Interviewer: The target is a bactofilin family protein from Alistipes: MKLFSKEESYISAKMRLYGDVETDADISIDGYIRGNVRSKKNVMLGASAHFEGNIESDTAMICGYFKGSITTKRIIEVRTPAVVIGDLISDSVRVESGVAIQGKIQAKTIQKDSSAEVRMVAEEELASAALAEAYAAEE

The starting nanobody, numbered sequentially along its chain, is: QVQLVESGGGLVRTGGSLRLSCAASGSISSLSTFKWYRQAPGLQREWIATINPSGTAYYASSVEGRFTGSRENEETVYLYLNNLEPEDTAVYYCEVFVLSEFRDYWGQGTQVTVSS

Structure prediction before any mutation:
């Protein structure tokens, strides 16, 4: 029997969790969560996952359905077949071609494949002001 | 150092079938998620399937019902391609994302060519 000895936690596709998860380790999520996840390390939301709420971590890889807010210190990467509704806040955000994001991206660096379809909240003024204000406050 | 090797590509006629395999070498977690992508000439890479740690597979709508993914073990996954059409002609890639490294590993790809 294999244990999670590599400092990884796993929420399987058959699990439904209502509430908050806090961990010092990496966590990989394939199931349903309604609540908050805080990790000191890396978070992966797999293709089968459905998450509603907030994620806070060092990095995040998002491949499933997410609604809410993701805040990471280093990077948020969003890949097919992800659907993201809400806000992505990080130093760096990378978006794969073909994903859909409806909301705000607040980052110092935003990388997307040349044909990535990113649907931001339509007010350019709002998105620009939010990014500038966030970085100004952190100076 | 994870190396991925795809195999099983080839030339088949319309309506034919193929089984692709992807084998990982090196140290890989039982919690690893494998994905299949394909890229036709002149087009962007397209996600096709994801196989999670439990072996459950999820598919793009363009291939659902015709393609089946499965997981033999922690290091090996398959993609069964059925009822192939000329539009399925592409190089097929497997990918694994290693969360602790926040890093992808990609195979070199295997060519699938479907003739009419």
């Amino acid at each position: 029997m294999k244990l999670f000895s590599k400092e990884e936690s796993y929420i399987s596709a058959k699990m439904r969790l209502y509430g908050d998860v806090e961990t010092d380790a990496d966590i990989s999520i394939d199931g349903y969560i309604r609540g908050n996840v805080r990790s000191k390390k890396n978070v992966m939301l797999g293709a089968s996952a459905h998450f509603e709420g907030n994620i806070e971590s060092d990095t995040a890889m998002i491949c499933g359905y997410f609604k809410g807010s993701i805040t990471t210190k280093r990077i948020i990467e969003v890949r097919t077949p992800a659907v993201v509704i809400g806000d992505l806040i990080s130093d760096s955000v990378r978006v794969e071609s073909g994903v859909a994001i409806q909301g705000k991206i607040q980052a110092k660096t935003i990388q997307k494949d040349s044909s990535a379809e990113v649907r931001m909240v339509a007010e350019e003024e709002l998105a620009s002001a939010a990014l500038a204000e966030a970085y100004a406050a952190e100076e | 150092q994870v190396q991925l090797v795809e195999s099983g590509g080839g030339l088949v006629r319309t309506g034919g079938s193929l089984r692709l395999s992807c084998a990982a070498s090196g140290s890989i977690s039982s919690l690893s998620t494998f994905k299949w992508y394909r890229q036709a000439p002149g087009l962007q890479r397209e996600w096709i399937a994801t196989i999670n740690p439990s072996g459950t597979a999820y598919y793009a709508s363009s291939v659902e019902g015709r393609f089946t993914g499965s997981r033999e073990n922690e290091e090996t996954v398959y993609l069964y391609l059925n009822n192939l059409e000329p539009e399925d002609t592409a190089v097929y890639y497997c990918e694994v994302f290693v969360l602790s490294e926040f890093r992808d590993y990609w195979g070199q790809g295997t060519q699938v060519t479907v003739s009419s």

Designer: Every structure and outcome here is a computed prediction, with no laboratory measurement behind it.

Interviewer: The first trial changes the binder's Asn52 to His and Phe102 to Lys. Does this variant retain less predicted affinity than the starting design?

Designer: Yes, it retains less. CDR2 gains a ring, and CDR3 trades one for a positive charge. Neither design is placed reliably on the target, so contacts cannot explain the loss.

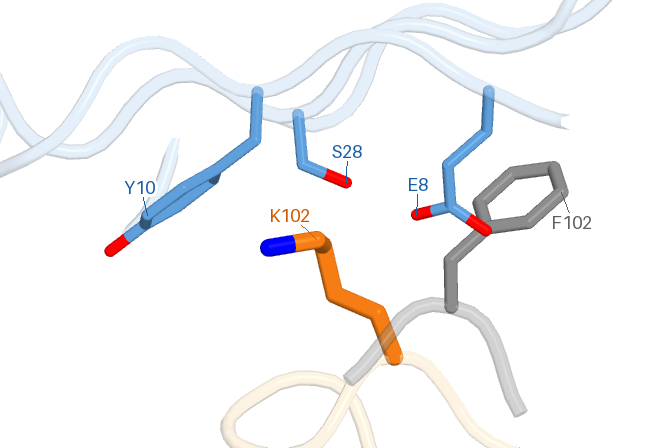
Phe102 to Lys near target Glu8, Tyr10 and Ser28, with the old binder overlaid on the new pose, the old side chain gray, the new orange and target residues blue. These views use one predicted model apiece and draw its polar contacts as dashes; the discussion ignores those that don't recur across predictions.

Interviewer: Does Phe97 to Arg in CDR3 weaken binding?

Designer: Yes, it is predicted to. Replacing a hydrophobic ring with a charged chain is the only substitution, so this position may prefer something nonpolar, though both poses are uncertain.

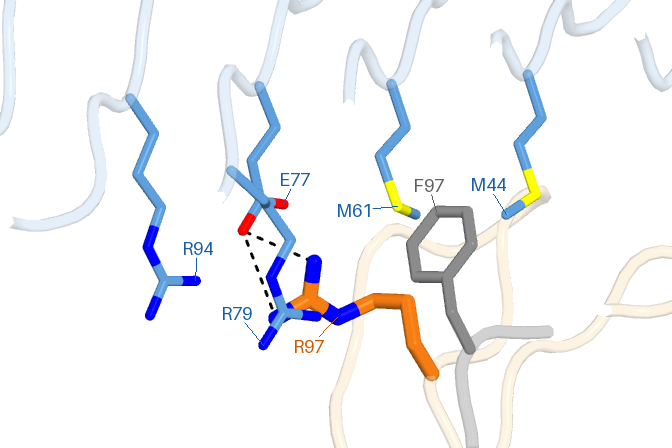
Phe97 to Arg, with target Met44, Met61 and Arg79.

Interviewer: Describe how the variant with Ser27 to Tyr and Leu31 to Gln binds compared with the incumbent, the best design so far.

Designer: It is predicted to bind more weakly. CDR1 becomes bulkier at one position and more polar at the other, and there are no dependable contacts to show which matters.

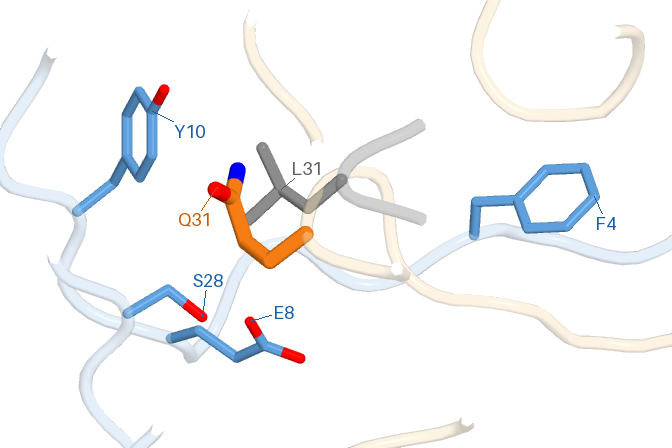
Leu31 to Gln, with target Phe4, Glu8, Tyr10 and Ser28.

Interviewer: Do Leu31 to Glu and Asn52 to Ser disrupt association with the target?

Designer: Yes, modelled association suffers. The CDR1 leucine again gives way to something polar, but the shorter CDR2 side chain could equally be responsible. The binding geometry remains unresolved.

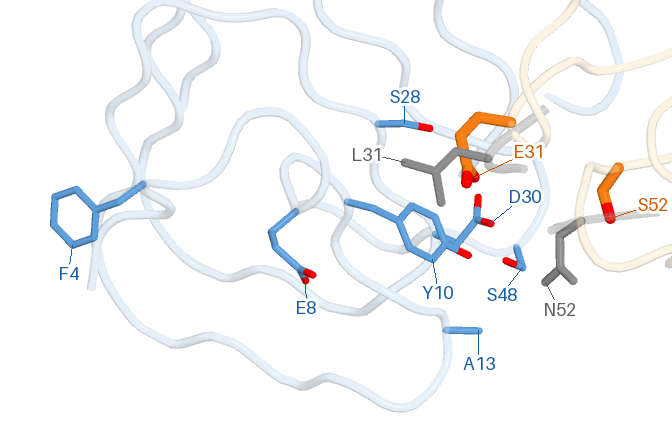
Leu31 to Glu and Asn52 to Ser, with target Glu8, Tyr10, Asp30 and Ser48.

Interviewer: True or false: the variant with Leu99 to Tyr and Asp104 to Glu would outperform the incumbent.

Designer: False, it is expected to underperform. Both CDR3 side chains grow, one turning aromatic and the other staying acidic. Without a trustworthy pose, the cause is unclear.

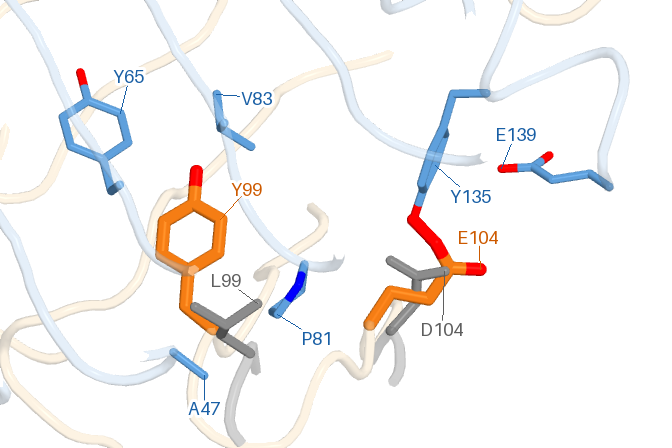
Leu99 to Tyr and Asp104 to Glu near target Ala47, Tyr65 and Pro81, with the old binder overlaid on the new pose.

Interviewer: With Ser29 to Thr and Ser30 to Ala, does the binder retain less affinity?

Designer: No, predicted affinity is about the same. Neither new CDR1 residue touches the target consistently, which may explain the tie. The starting design remains the incumbent.

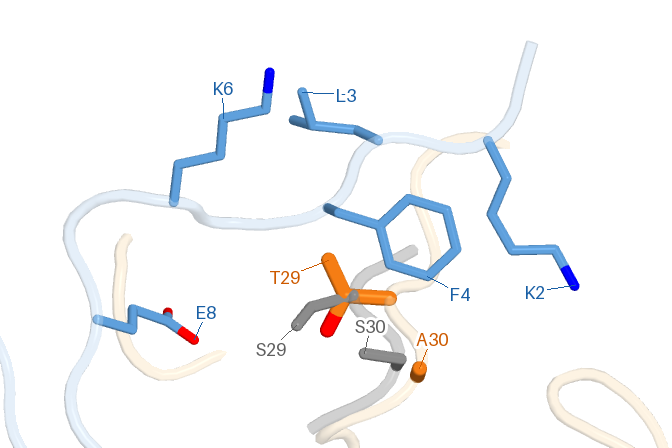
Ser29 to Thr and Ser30 to Ala, with target Leu3, Phe4 and Glu8.

Interviewer: Do Tyr58 to Phe and Phe102 to Thr weaken binding?

Designer: Yes, in the prediction they do. CDR2 loses a hydroxyl and CDR3 a large hydrophobic surface, but the binder's placement is too uncertain to blame either.

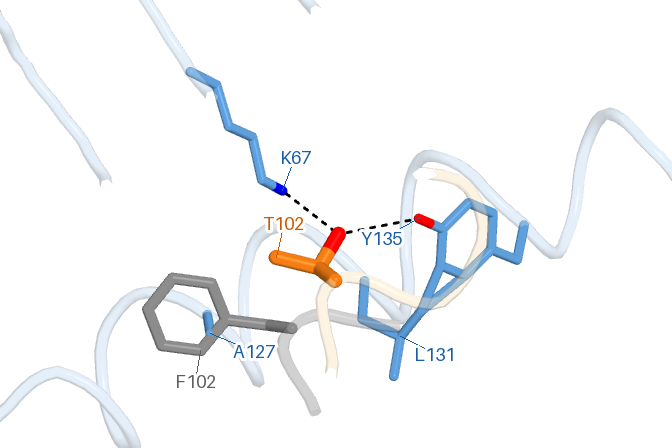
Phe102 to Thr near target Lys67, Leu131 and Tyr135, with the old binder overlaid on the new pose.

Interviewer: Describe how the variant with Leu99 to Arg and Phe102 to Asp binds compared with the incumbent.

Designer: Its computed binding is weaker. Two hydrophobic CDR3 residues become charged and would be costlier to bury, although no reliable contacts confirm that explanation.

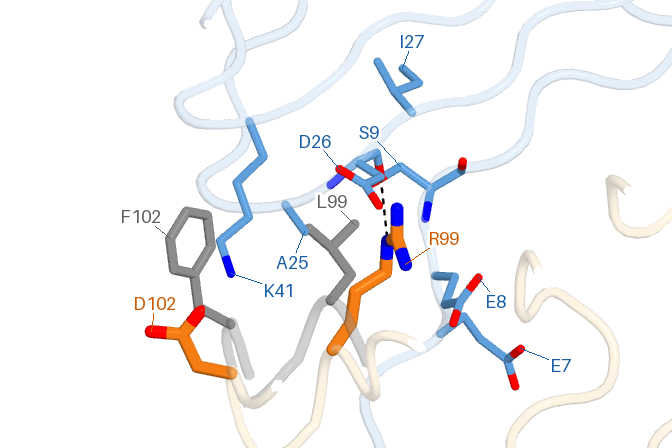
Leu99 to Arg and Phe102 to Asp near target Glu8, Asp26 and Lys41, with the old binder overlaid on the new pose.

Interviewer: Does Tyr58 to Lys disrupt association?

Designer: No, predicted association is greatly promoted, and this variant becomes the incumbent. The binder now adopts a well-defined pose, with Lys58 in CDR2 resting against target Ala47 and hydrogen bonding to its backbone. A flexible chain tipped with an amine plausibly reaches that backbone more easily than a rigid ring.

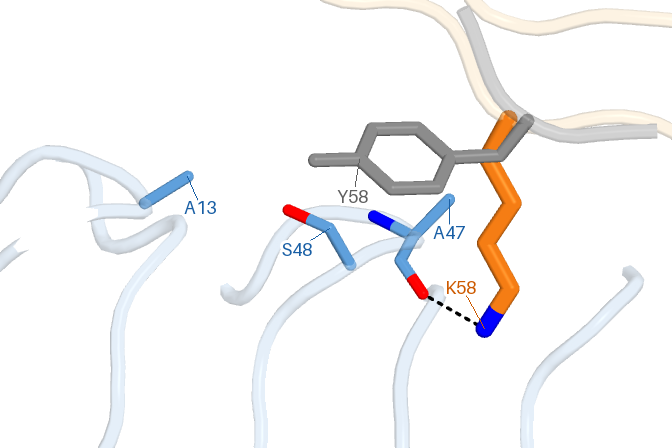
Tyr58 to Lys, with target Ala13, Ala47 and Ser48.

Interviewer: True or false: adding Ser30 to Ile and Leu99 to Ser would beat this incumbent.

Designer: False, it is predicted to do far worse. Binder Ser30 has no persistent contact beforehand, whereas Leu99 lies against target Asp26, Ser28, Asn42 and Met44, its backbone hydrogen bonding to Asn42. The variant loses its defined pose, perhaps because serine is too small to cover those strands.

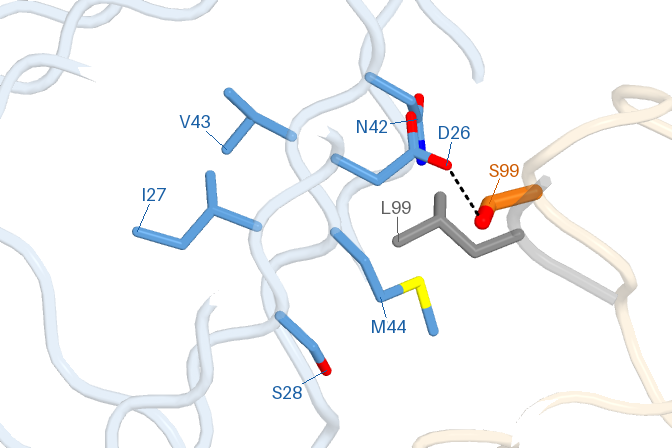
Leu99 to Ser, with target Asp26, Ser28, Asn42 and Met44.

Interviewer: Does the variant with Ser32 to Asn and Ser54 to Asp retain less affinity than the incumbent?

Designer: No, it is predicted to hold more, and both substitutions carry forward. CDR1 position 32 makes no lasting contact either way. In CDR2, Asp54 settles against target Tyr10, which serine only grazes, so its extra reach may help. Elsewhere, binder Leu31 and Leu99 gain packing and Asp104 escapes the like charge of target Glu77, though binder Tyr37 loses its hydrogen bond to target Glu96.

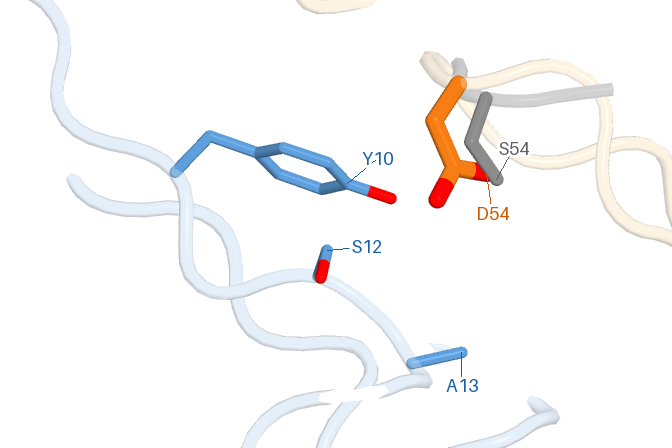
Ser54 to Asp, with target Tyr10, Ser12 and Ala13.

Interviewer: Do Pro53 to Met and Leu99 to Asp weaken binding?

Designer: Yes, predicted binding drops sharply, and the pose becomes uncertain. In the incumbent, Pro53 in CDR2 leans on target Tyr10 and makes a backbone hydrogen bond to target Lys2. Losing its rigidity may hurt, as may putting an acid where Leu99 meets target Asp26.

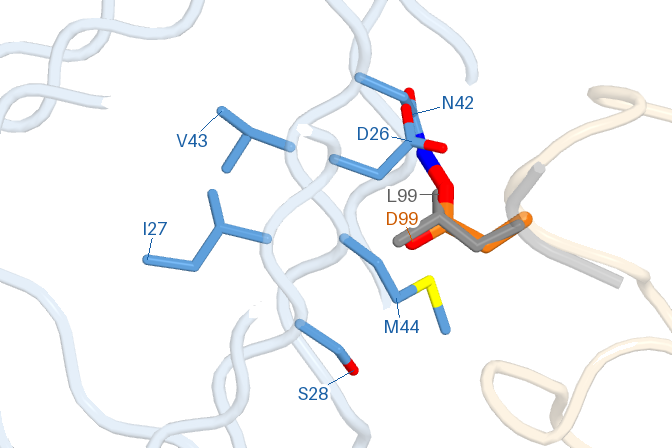
Leu99 to Asp, with target Asp26, Ile27, Ser28 and Asn42.

Interviewer: Describe how the variant with Ser100 to Pro and Phe102 to Ile binds compared with the incumbent.

Designer: It is modelled as binding far more weakly, with no settled placement. Beforehand, binder Ser100 just brushes target Asp26 and Asn42, while Phe102 covers target Asn42, Thr59, Ala60, Met61 and Ile75. Isoleucine may not span that largely nonpolar patch, or proline may distort CDR3.

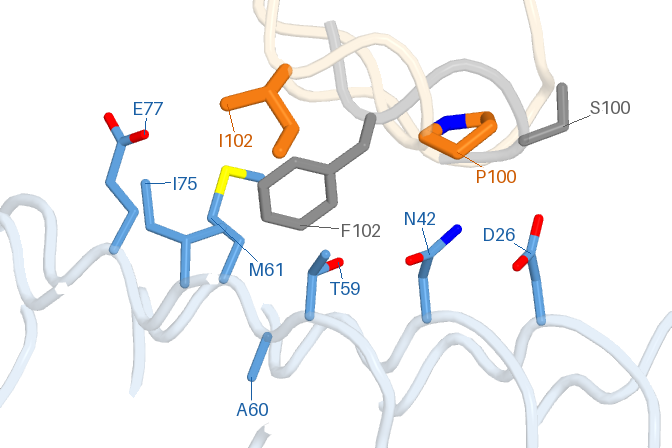
Ser100 to Pro and Phe102 to Ile, with target Asn42, Met61 and Ile75.

Interviewer: Do Ser100 to Met and Asp104 to Ala disrupt association?

Designer: No, computed association improves, and both join the incumbent. Met100 keeps serine's faint contacts and also skims target Glu8. Ala104 gives up a salt bridge to target Arg79, which now hydrogen bonds to binder Tyr37 but lies near the like-charged binder Lys35. Binder Leu31 gains a backbone hydrogen bond to target Glu8, while it and Leu99 shed some packing. The new bonds may outweigh the losses, but neither substitution can be credited alone.

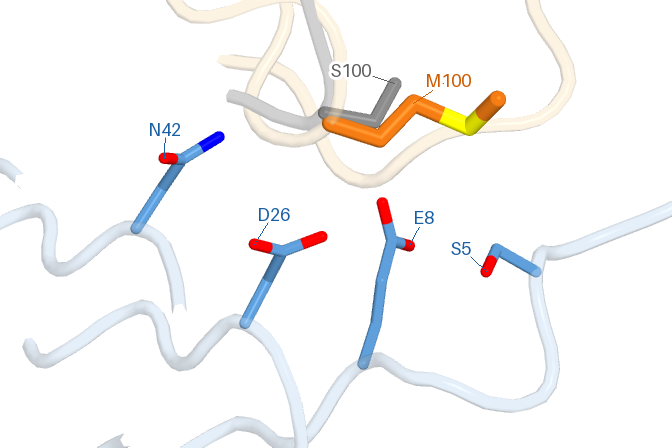
Ser100 to Met, with target Glu8, Asp26 and Asn42.

Interviewer: True or false: the variant with Ser30 to Val and Asp54 to Arg would outperform the incumbent.

Designer: False, it is expected to fall far short. In the incumbent, Ser30 now hydrogen bonds to target Glu8, and Asp54 to target Tyr10. Both bonds vanish, as does Leu31's backbone bond, although Arg54 still lies against Tyr10. Valine lacks serine's hydroxyl, and packing alone seems a poor replacement for these polar links.

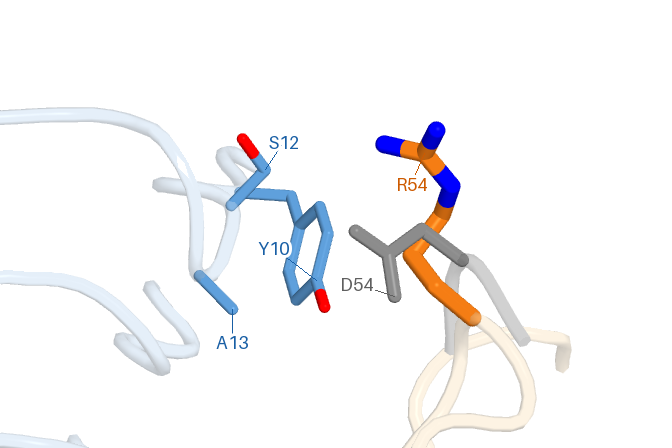
Asp54 to Arg, with target Tyr10, Ser12 and Ala13.

Interviewer: With Pro53 to Met and Leu99 to Ala, does the binder retain less affinity?

Designer: Yes, predicted affinity is much lower, and no dependable pose remains. Alanine adds no charge, so losing leucine's coverage of target Glu8, Asp26, Ile27, Ser28 and Asn42 may be enough. However, the proline against target Tyr10 is again replaced too.

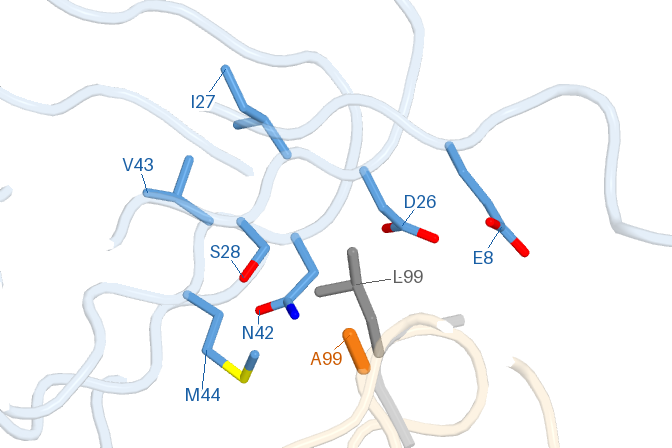
Leu99 to Ala, with target Glu8, Asp26, Ile27, Ser28 and Asn42.

Interviewer: Does Ser30 to Arg weaken binding?

Designer: Yes, it is predicted to. Despite its opposite charge, arginine does not engage target Glu8, and the bonds from binder Ser30 and the Leu31 backbone both disappear, as with valine. A small hydrogen bond donor probably helps seat CDR1 here.

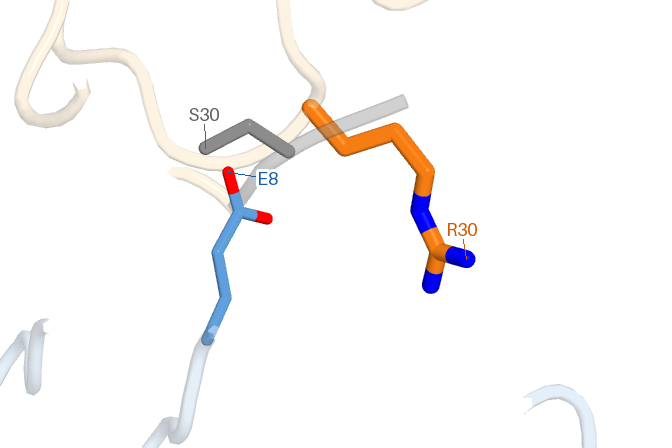
Ser30 to Arg, with target Glu8.

Interviewer: Describe how the Ser29 to Thr variant binds compared with the incumbent.

Designer: Its modelled binding is about the same, so the incumbent stays. Serine has no stable contact, while threonine lightly touches target Leu3, Phe4, Ser5 and Glu8. Extra packing by binder Leu31 and Trp47 may offset the loss of Asp54's hydrogen bond to target Tyr10.

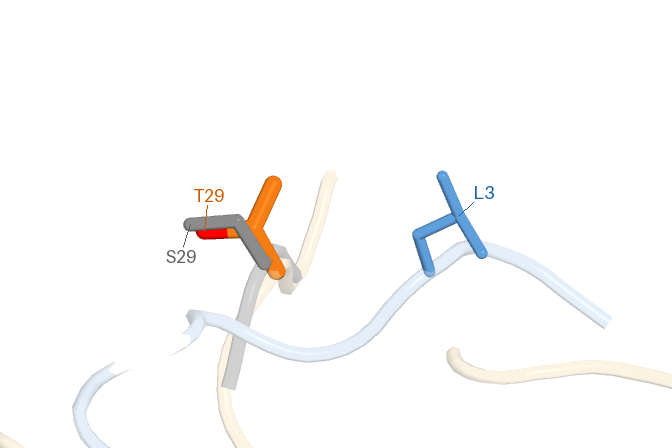
Ser29 to Thr, with target Leu3.

Interviewer: Which design is best overall?

Designer: It combines Ser32 to Asn, Ser54 to Asp, Tyr58 to Lys, Ser100 to Met and Asp104 to Ala. Its interface is confidently modelled, and it is predicted to bind far better than the start: QVQLVESGGGLVRTGGSLRLSCAASGSISSLNTFKWYRQAPGLQREWIATINPDGTAKYASSVEGRFTGSRENEETVYLYLNNLEPEDTAVYYCEVFVLMEFRAYWGQGTQVTVSS

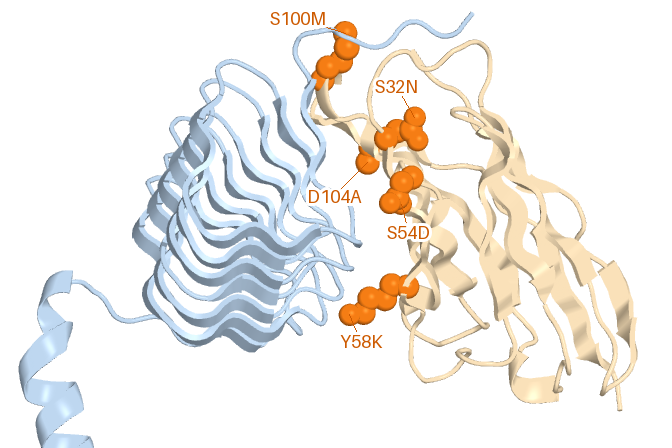
The final complex, with the target pale blue, the binder pale orange and side chains that differ from the start as orange spheres.

Interviewer: What does this target want from a binder?

Designer: The predictions favor lysine at binder position 58, reaching the backbone of target Ala47, the only gain traced to a single substitution. They also favor hydrophobic CDR3 residues across the target's strands: Phe97 on target Met44 and Met61, Leu99 on target Asp26 through Ser28 and Asn42, and Phe102 around target Met61 and Ile75.

Polar links surround that core. A small donor at binder position 30 suits target Glu8, binder Pro53 and Asp54 meet target Tyr10, and binder Tyr37 and Glu95 engage target Arg79, so an acid at 104 appears dispensable.

The predictions argue against arginine at binder position 30 or 97, and against replacing Leu99 or Phe102, though those two only ever change alongside another residue.